The starting design is an 84-residue helical minibinder that lays its second helix across a mostly helical face of photosystem I assembly protein Ycf3 from Microcystis aeruginosa. All structures here are computed, and every verdict on binding comes from a prediction of the interface, not a measurement.

Target sequence, possibly a single domain: MAYLNRGVLYYHQQQEPDLALSDYNQAININPREAQAYANRGVLYYYRQEREKAIRDLRQAAELFRQQGDAFYEEIMKVLRELGAV

Starting binder: SKKPEEIMEEMFKEFKELIEDLKEAIKNGNLSPDIILRFLLRLMLLYFRFRMEGGGDDSEFTKVIYRIMKRLFKILIKLLKKIQ

Modelled complex:
């Protein structure tokens, strides 16, 4: 089971953002090209008031989705535009 | 630039499209863990955009999104146990 799955559960169901952050970090450490892990961590960073880290992660997710031909590229770009980061 | 009500209308349209995609996946028996994670990400990003536009955490839209996410989490957990 991927750390990504557990991190999402920690964040949304159990409201444990520190544990979610730890799992997202581990998911990225295991697979640095896991675009979804960056997207989830970016959103978490934004809610923690760490805007610059949030934007950095969301940009990385967008670039990975673009390289992978994944339609989520457009979804992340919508978020980045609303943040004023594109 | 778009007005807030136009952005909200676009988000509601995107939500309806998500629900139709989810209904189709259920009908076809196509709810693998990877597909559920992608639906969860779509819901999270849509909720995130809703909140950035000033949407309330206690709104009916937020409550519906949260309910769907909880059901998807339950299905994901059951599927992961069966795979093991």
């Amino acid at each position: 089971m991927a750390y990504l799955n557990r991190g999402v559960l920690y964040y949304h169901q159990q409201q444990e953002p520190d544990l979610a952050l730890s799992d997202y970090n581990q998911a990225i450490n295991i697979n640095p090209r896991e675009a979804q892990a960056y997207a989830n961590r970016g959103v978490l960073y934004y809610y923690r008031q760490e805007r610059e880290k949030a934007i950095r992660d969301l940009r990385q997710a967008a670039e990975l989705f673009r390289q992978q031909g994944d339609a989520f590229y457009e979804e992340i770009m919508k978020v980045l535009r609303e943040l004023g980061a594109v | 630039s778009k007005k807030p009500e136009e952005i909200m209308e676009e988000m509601f349209k995107e939500f309806k499209e998500l629900i139709e995609d989810l209904k189709e996946a259920i009908k076809n028996g196509n709810l693998s863990p990877d597909i559920i994670l992608r639906f969860l990400l779509r819901l999270m990003l849509l909720y995130f955009r809703f909140r950035m536009e000033g949407g309330g955490d206690d709104s009916e839209f937020t409550k519906v999104i949260y309910r769907i996410m909880k059901r998807l989490f339950k299905i994901l957990i059951k599927l992961l146990k069966k795979i093991q």

Along the binder's second helix, Leu37, Leu41, Met44, Leu45, Phe48 and Met52 form a nonpolar stripe that covers target residues including Val43, Tyr46, Phe72, Ile76 and Val79. Beside it, binder Arg38, Arg49 and Glu14 make salt bridges to target Asp70, Glu82 and Lys78, respectively. The third helix rests on the target's N-terminal stretch. Each mutant is built on and compared with the best design so far, called the template.

R38I replaces a second-helix arginine that pairs with target Asp70 and lies against Phe72. This variant loses predicted affinity. It has no reliably modelled pose, possibly because isoleucine cannot supply the charge that ties this end of the helix to the target's loop.

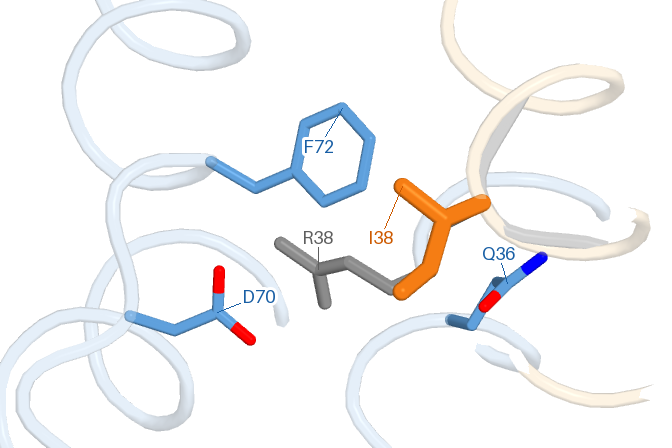
R38I overlaid on the template's pose, with the old side chain gray, the new one orange, and target Gln36, Asp70 and Phe72 blue. Dashes in these pictures mark polar contacts in a single prediction; the text follows the consensus of the predictions, so the two can differ.

L41R changes a leucine seated among target Gln36, Ala39 and Phe72. In our computational screen, it is predicted to weaken binding. The binder's placement becomes uncertain, and a long, positively charged side chain may be too much for this space.

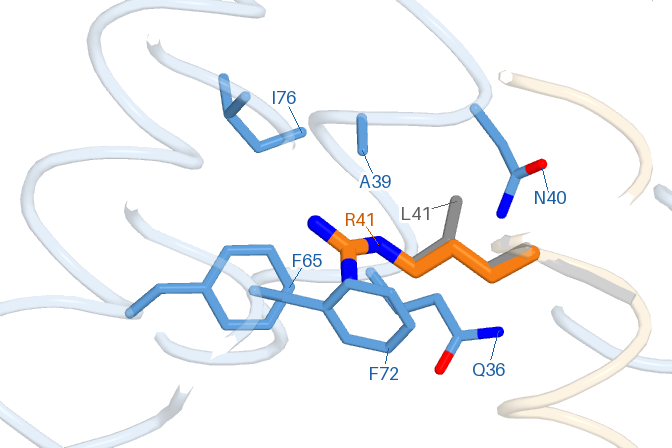
L41R overlaid on the template's pose, near target Gln36, Ala39, Phe65 and Phe72.

E14Q+M69S alters a first-helix glutamate that pairs with target Lys78 near Glu75, and a third-helix methionine touching target His12. Against the template, the mutant ranks lower for predicted binding. No dependable pose emerges, and the cost could lie in the lost charge, the lost nonpolar contact or both.

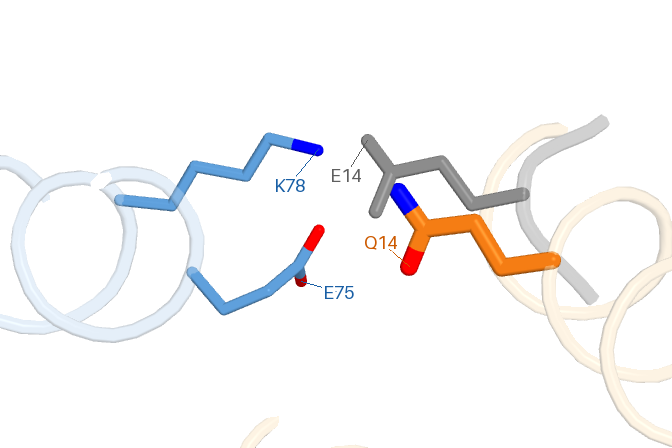
E14Q beside target Glu75 and Lys78.

L41F+R49S changes the leucine by target Gln36, Ala39 and Phe72, along with the arginine that lies over target Lys78 and Val79 and pairs with Glu82. Predicted binding is weaker. The pose is unresolved; crowding by the ring and loss of the salt bridge are both plausible causes.

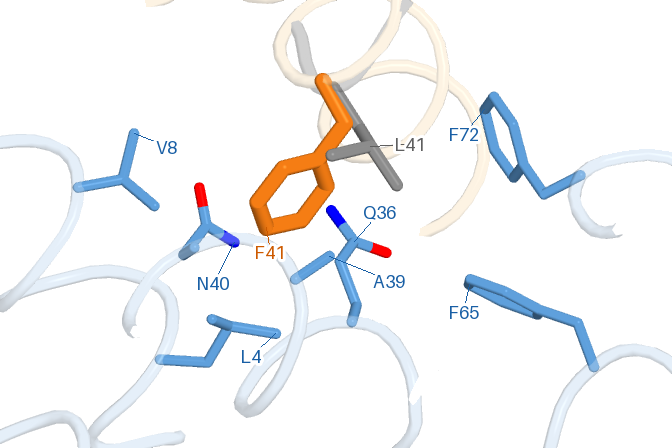
L41F overlaid on the template's pose, near target Gln36, Ala39, Asn40 and Phe72.

Y47D replaces a second-helix tyrosine that only grazes the target's own Tyr47. The variant gains predicted affinity and becomes the template. The aspartate just brushes target His12, but binder Leu45 now meets target Phe72 and binder Arg51 meets target Tyr47. Removing a bulky, little-used ring may let the helix settle more closely.

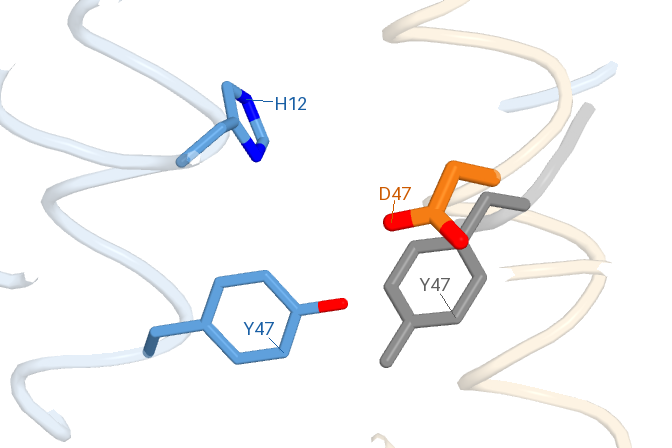
Y47D with target His12 and Tyr47.

L41S shortens a leucine that, in this template, touches target Gln36, Phe65 and Phe72. Our screen predicts essentially unchanged binding. Serine hydrogen-bonds to target Gln36 and still touches Phe72, while binder Ile77 gains target His12 and Gln13. These contacts may offset the lost nonpolar surface, but the template keeps leucine.

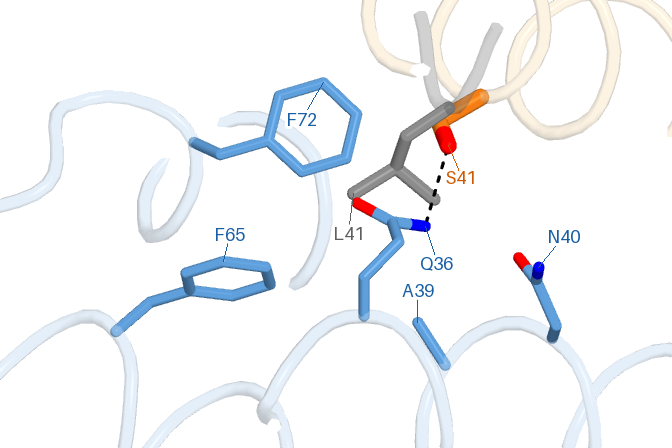
L41S among target Gln36, Phe65 and Phe72.

L45K puts lysine in place of the leucine resting on target Phe72 and Ile76. Compared with the template, it ranks far lower for predicted binding. The complex cannot be modelled with confidence, probably because a charge is costly to bury in the nonpolar middle of the interface.

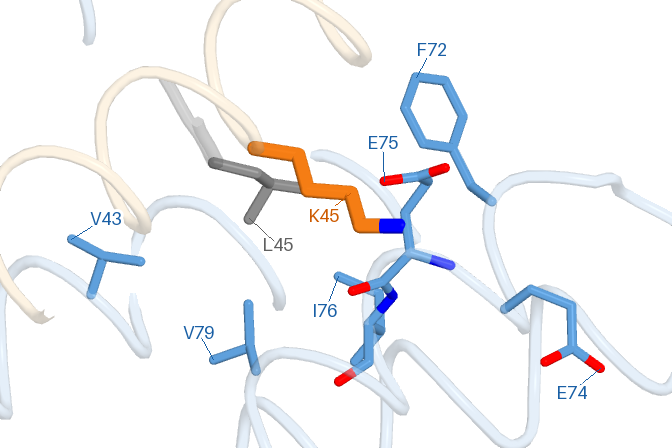
L45K overlaid on the template's pose, near target Phe72, Ile76 and Val79.

L41D introduces an acid where leucine meets target Gln36, Phe65 and Phe72. Computed binding is about the same, and the template stays. The pose shifts, with aspartate pairing with target Arg6, hydrogen-bonding to Tyr10 and still touching Gln36 and Phe72. A short polar residue seems acceptable here when it finds polar partners.

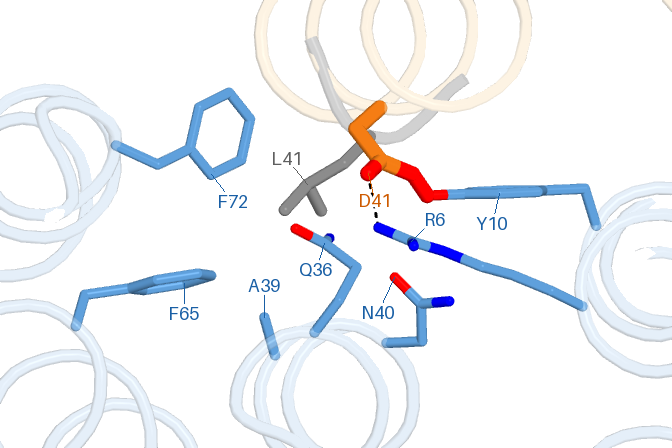
L41D with target Arg6, Tyr10, Gln36 and Phe72.

R38W+Y66K replaces the arginine on target Asp70 and Phe72, plus a third-helix tyrosine that hydrogen-bonds to target His12. The mutant is predicted to lose affinity. In a shifted pose, tryptophan keeps the contact with target Phe72 but not the salt bridge, and lysine finds no steady partner. Either lost polar interaction could be responsible.

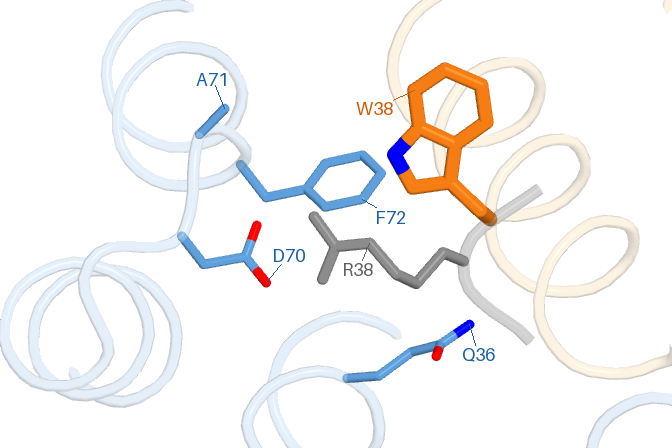
R38W near target Asp70, Ala71 and Phe72.

F48V shrinks a second-helix residue that contacts target Val43, Tyr46, Tyr47 and Val79. The screen predicts much stronger binding, and this mutant becomes the template. Valine keeps all those partners except Val79. Binder Asp47 now hydrogen-bonds to target Tyr47, and binder Met52 and Leu76 reach target Tyr46 and Leu9, respectively, though some packing on target Gln36 and Asn40 is lost. The large ring may have been holding its neighbours away from the surface.

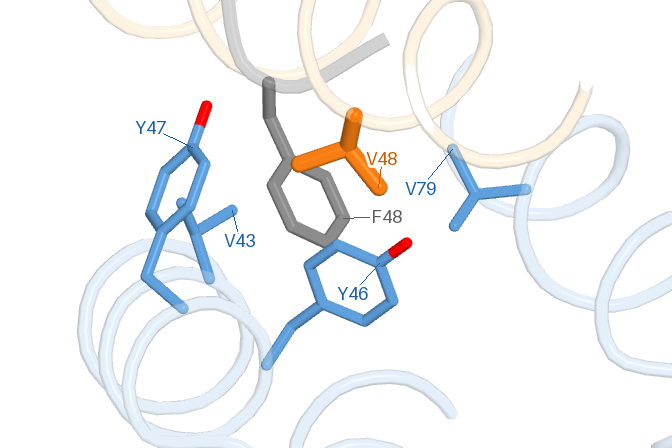
F48V among target Val43, Tyr46, Tyr47 and Val79.

M52I+D57I changes a methionine on target Tyr46, Glu82 and Leu83, and a loop aspartate with no lasting target contact. It ranks above the template for predicted binding, so both substitutions carry forward. Binder Ile52 keeps the same partners and Ile57 stays off the target, while binder Arg51, Ile77 and Leu80 gain contacts and Glu14, Met69 and Phe73 lose some. The less flexible isoleucine may suit position 52, but neither substitution can be credited alone.

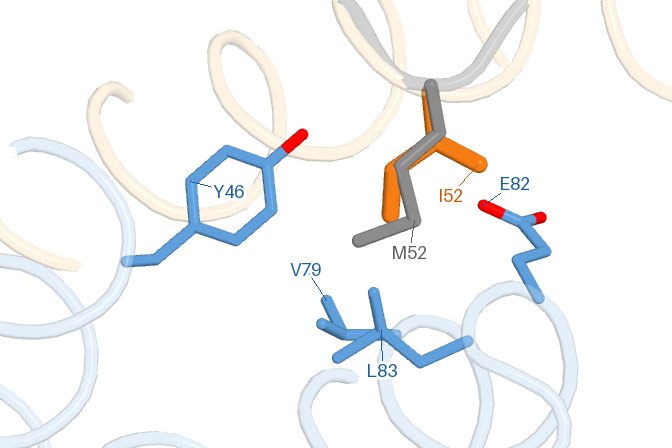
M52I with target Tyr46, Glu82 and Leu83.

L37N+R51A alters both ends of the second helix's contact face, where leucine touches target Leu4, Asn5 and Val8 and arginine lies on target Tyr46 and Tyr47. Modelled binding is weaker. Asparagine offers only a hydrogen bond to target Asn5, and alanine hardly reaches the tyrosines. Lost packing at either site may outweigh the new hydrogen bonding.

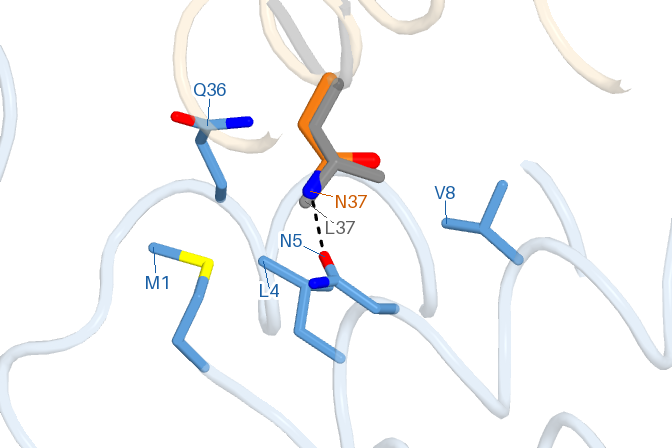
L37N near target Leu4, Asn5 and Val8.

L80V trims a third-helix leucine that contacts target Asn5 and Leu9. The variant loses computed affinity. Valine retains only Leu9, although binder Gln84 picks up contact with target Asn5. Shorter reach, or valine's lower preference for helices, may explain the drop.

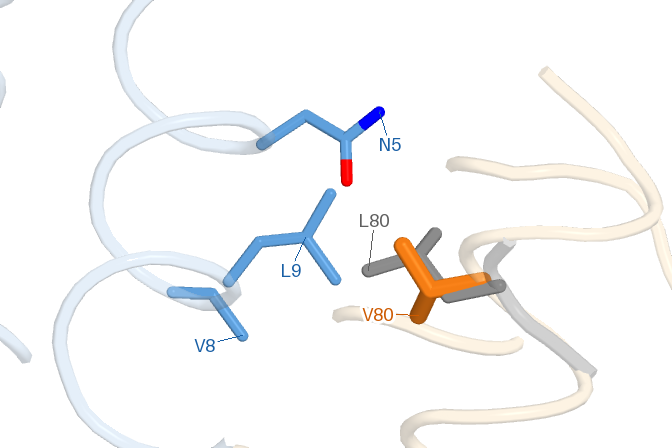
L80V beside target Asn5, Val8 and Leu9.

D58N neutralizes a binder loop residue that has no regular contact with the target. The screen predicts no real change in binding, and it is not carried forward. Asparagine also stays clear of the target, so this charge probably matters little.

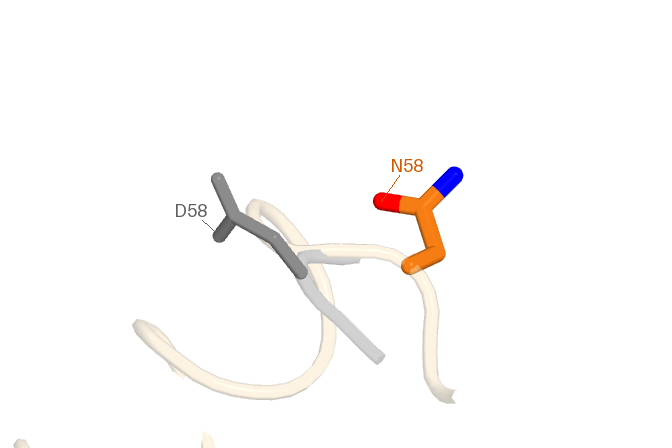
D58N, with no target residue close enough to draw.

D34N swaps acid for amide early in the second helix, where aspartate grazes target Met1. It ranks about level with the template for predicted binding and is not adopted. Asparagine rests more fully on that methionine, but this peripheral contact seems to add little.

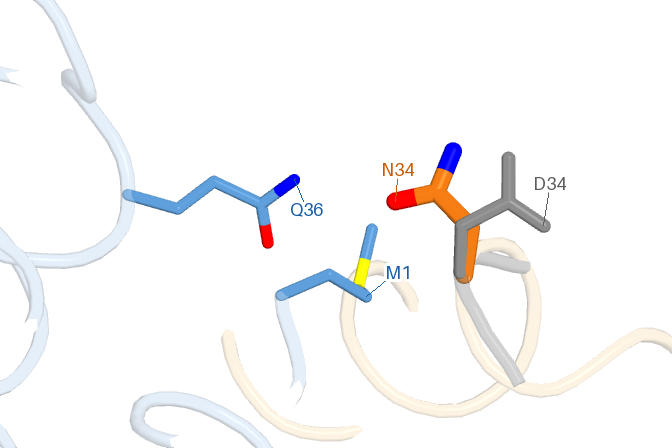
D34N with target Met1 and Gln36.

E10K+V48L reverses a first-helix charge paired with target Lys78 and enlarges the valine on target Val43, Tyr46 and Tyr47. Binding is expected to be weaker. Lysine has no stable partner, leucine trades target Val43 for Val79, and binder Arg49 loses its salt bridge to target Glu82. Extra bulk at position 48 may unseat the helix, though the charge reversal could also account for the result.

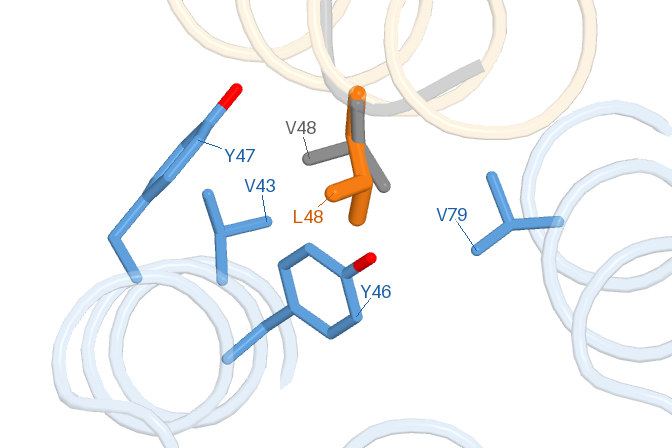
V48L among target Val43, Tyr46, Tyr47 and Val79.

D34S places serine where aspartate skims target Met1. The variant roughly keeps its predicted affinity, leaving the template as it is. Serine's contact is just as faint, suggesting that this edge position accepts various small polar residues.

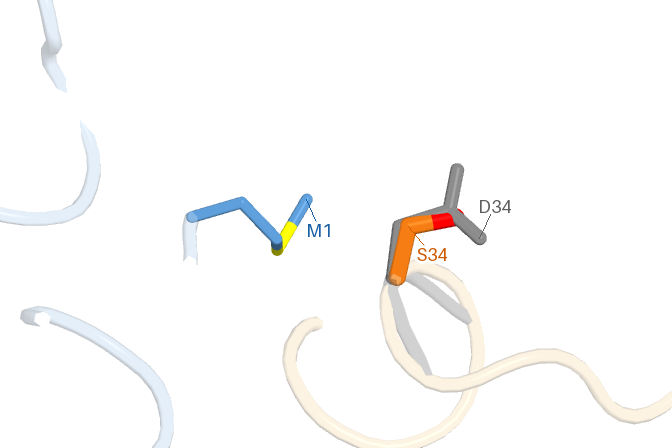
D34S beside target Met1.

E14K reverses the charge of the glutamate that pairs with target Lys78 and sits near Glu75. Our screen predicts about the same binding, and glutamate stays. Lysine gives up the salt bridge and lies near the like-charged Lys78. With both charges on this patch of target, either binder residue may meet a balance of attraction and repulsion.

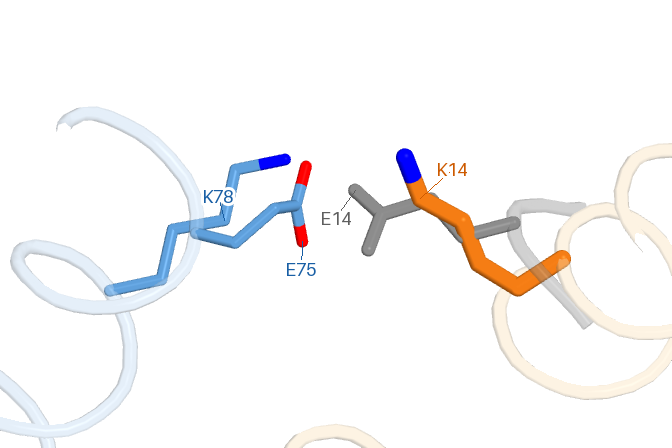
E14K with target Glu75 and Lys78.

The best design overall is Y47D+F48V+M52I+D57I. It has a confidently modelled interface and ranks far above the starting design for predicted binding.

Final binder: SKKPEEIMEEMFKEFKELIEDLKEAIKNGNLSPDIILRFLLRLMLLDVRFRIEGGGIDSEFTKVIYRIMKRLFKILIKLLKKIQ

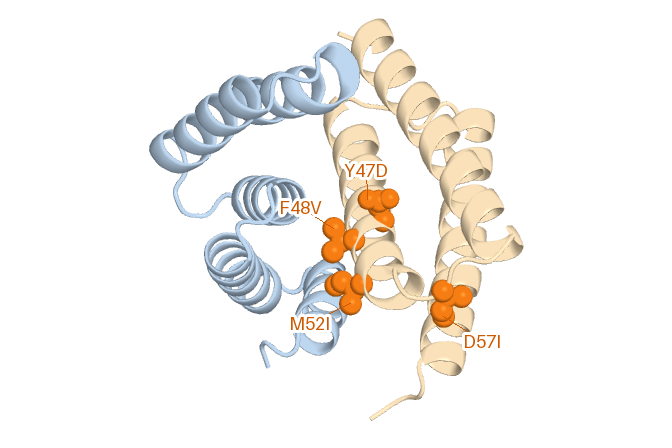
The final complex, with the target pale blue, the binder pale orange and the side chains that differ from the start as orange spheres.

Against this target, the predictions favor a helix with an aliphatic core of modest bulk. Binder position 45 needs a nonpolar residue such as leucine against target Phe72, Ile76 and Val79. Position 48 does much better with valine than phenylalanine against target Val43, Tyr46 and Tyr47, and position 47 prefers aspartate to tyrosine. Isoleucine fits at 52, though it is tested only together with Ile57. Position 41 accepts leucine, serine or aspartate, and on the third helix position 80 prefers leucine to valine for covering target Asn5 and Leu9.

Around that core, the predictions favor keeping binder Arg38 paired with target Asp70. Double mutants give less direct support for keeping binder Glu10, Leu37, Arg49, Arg51 and Tyr66. Binder positions 34 and 58 tolerate the small polar replacements tried, and position 14 tolerates lysine. The main things to avoid are lysine at 45, arginine at 41, a large ring at 48 and a nonpolar replacement for Arg38.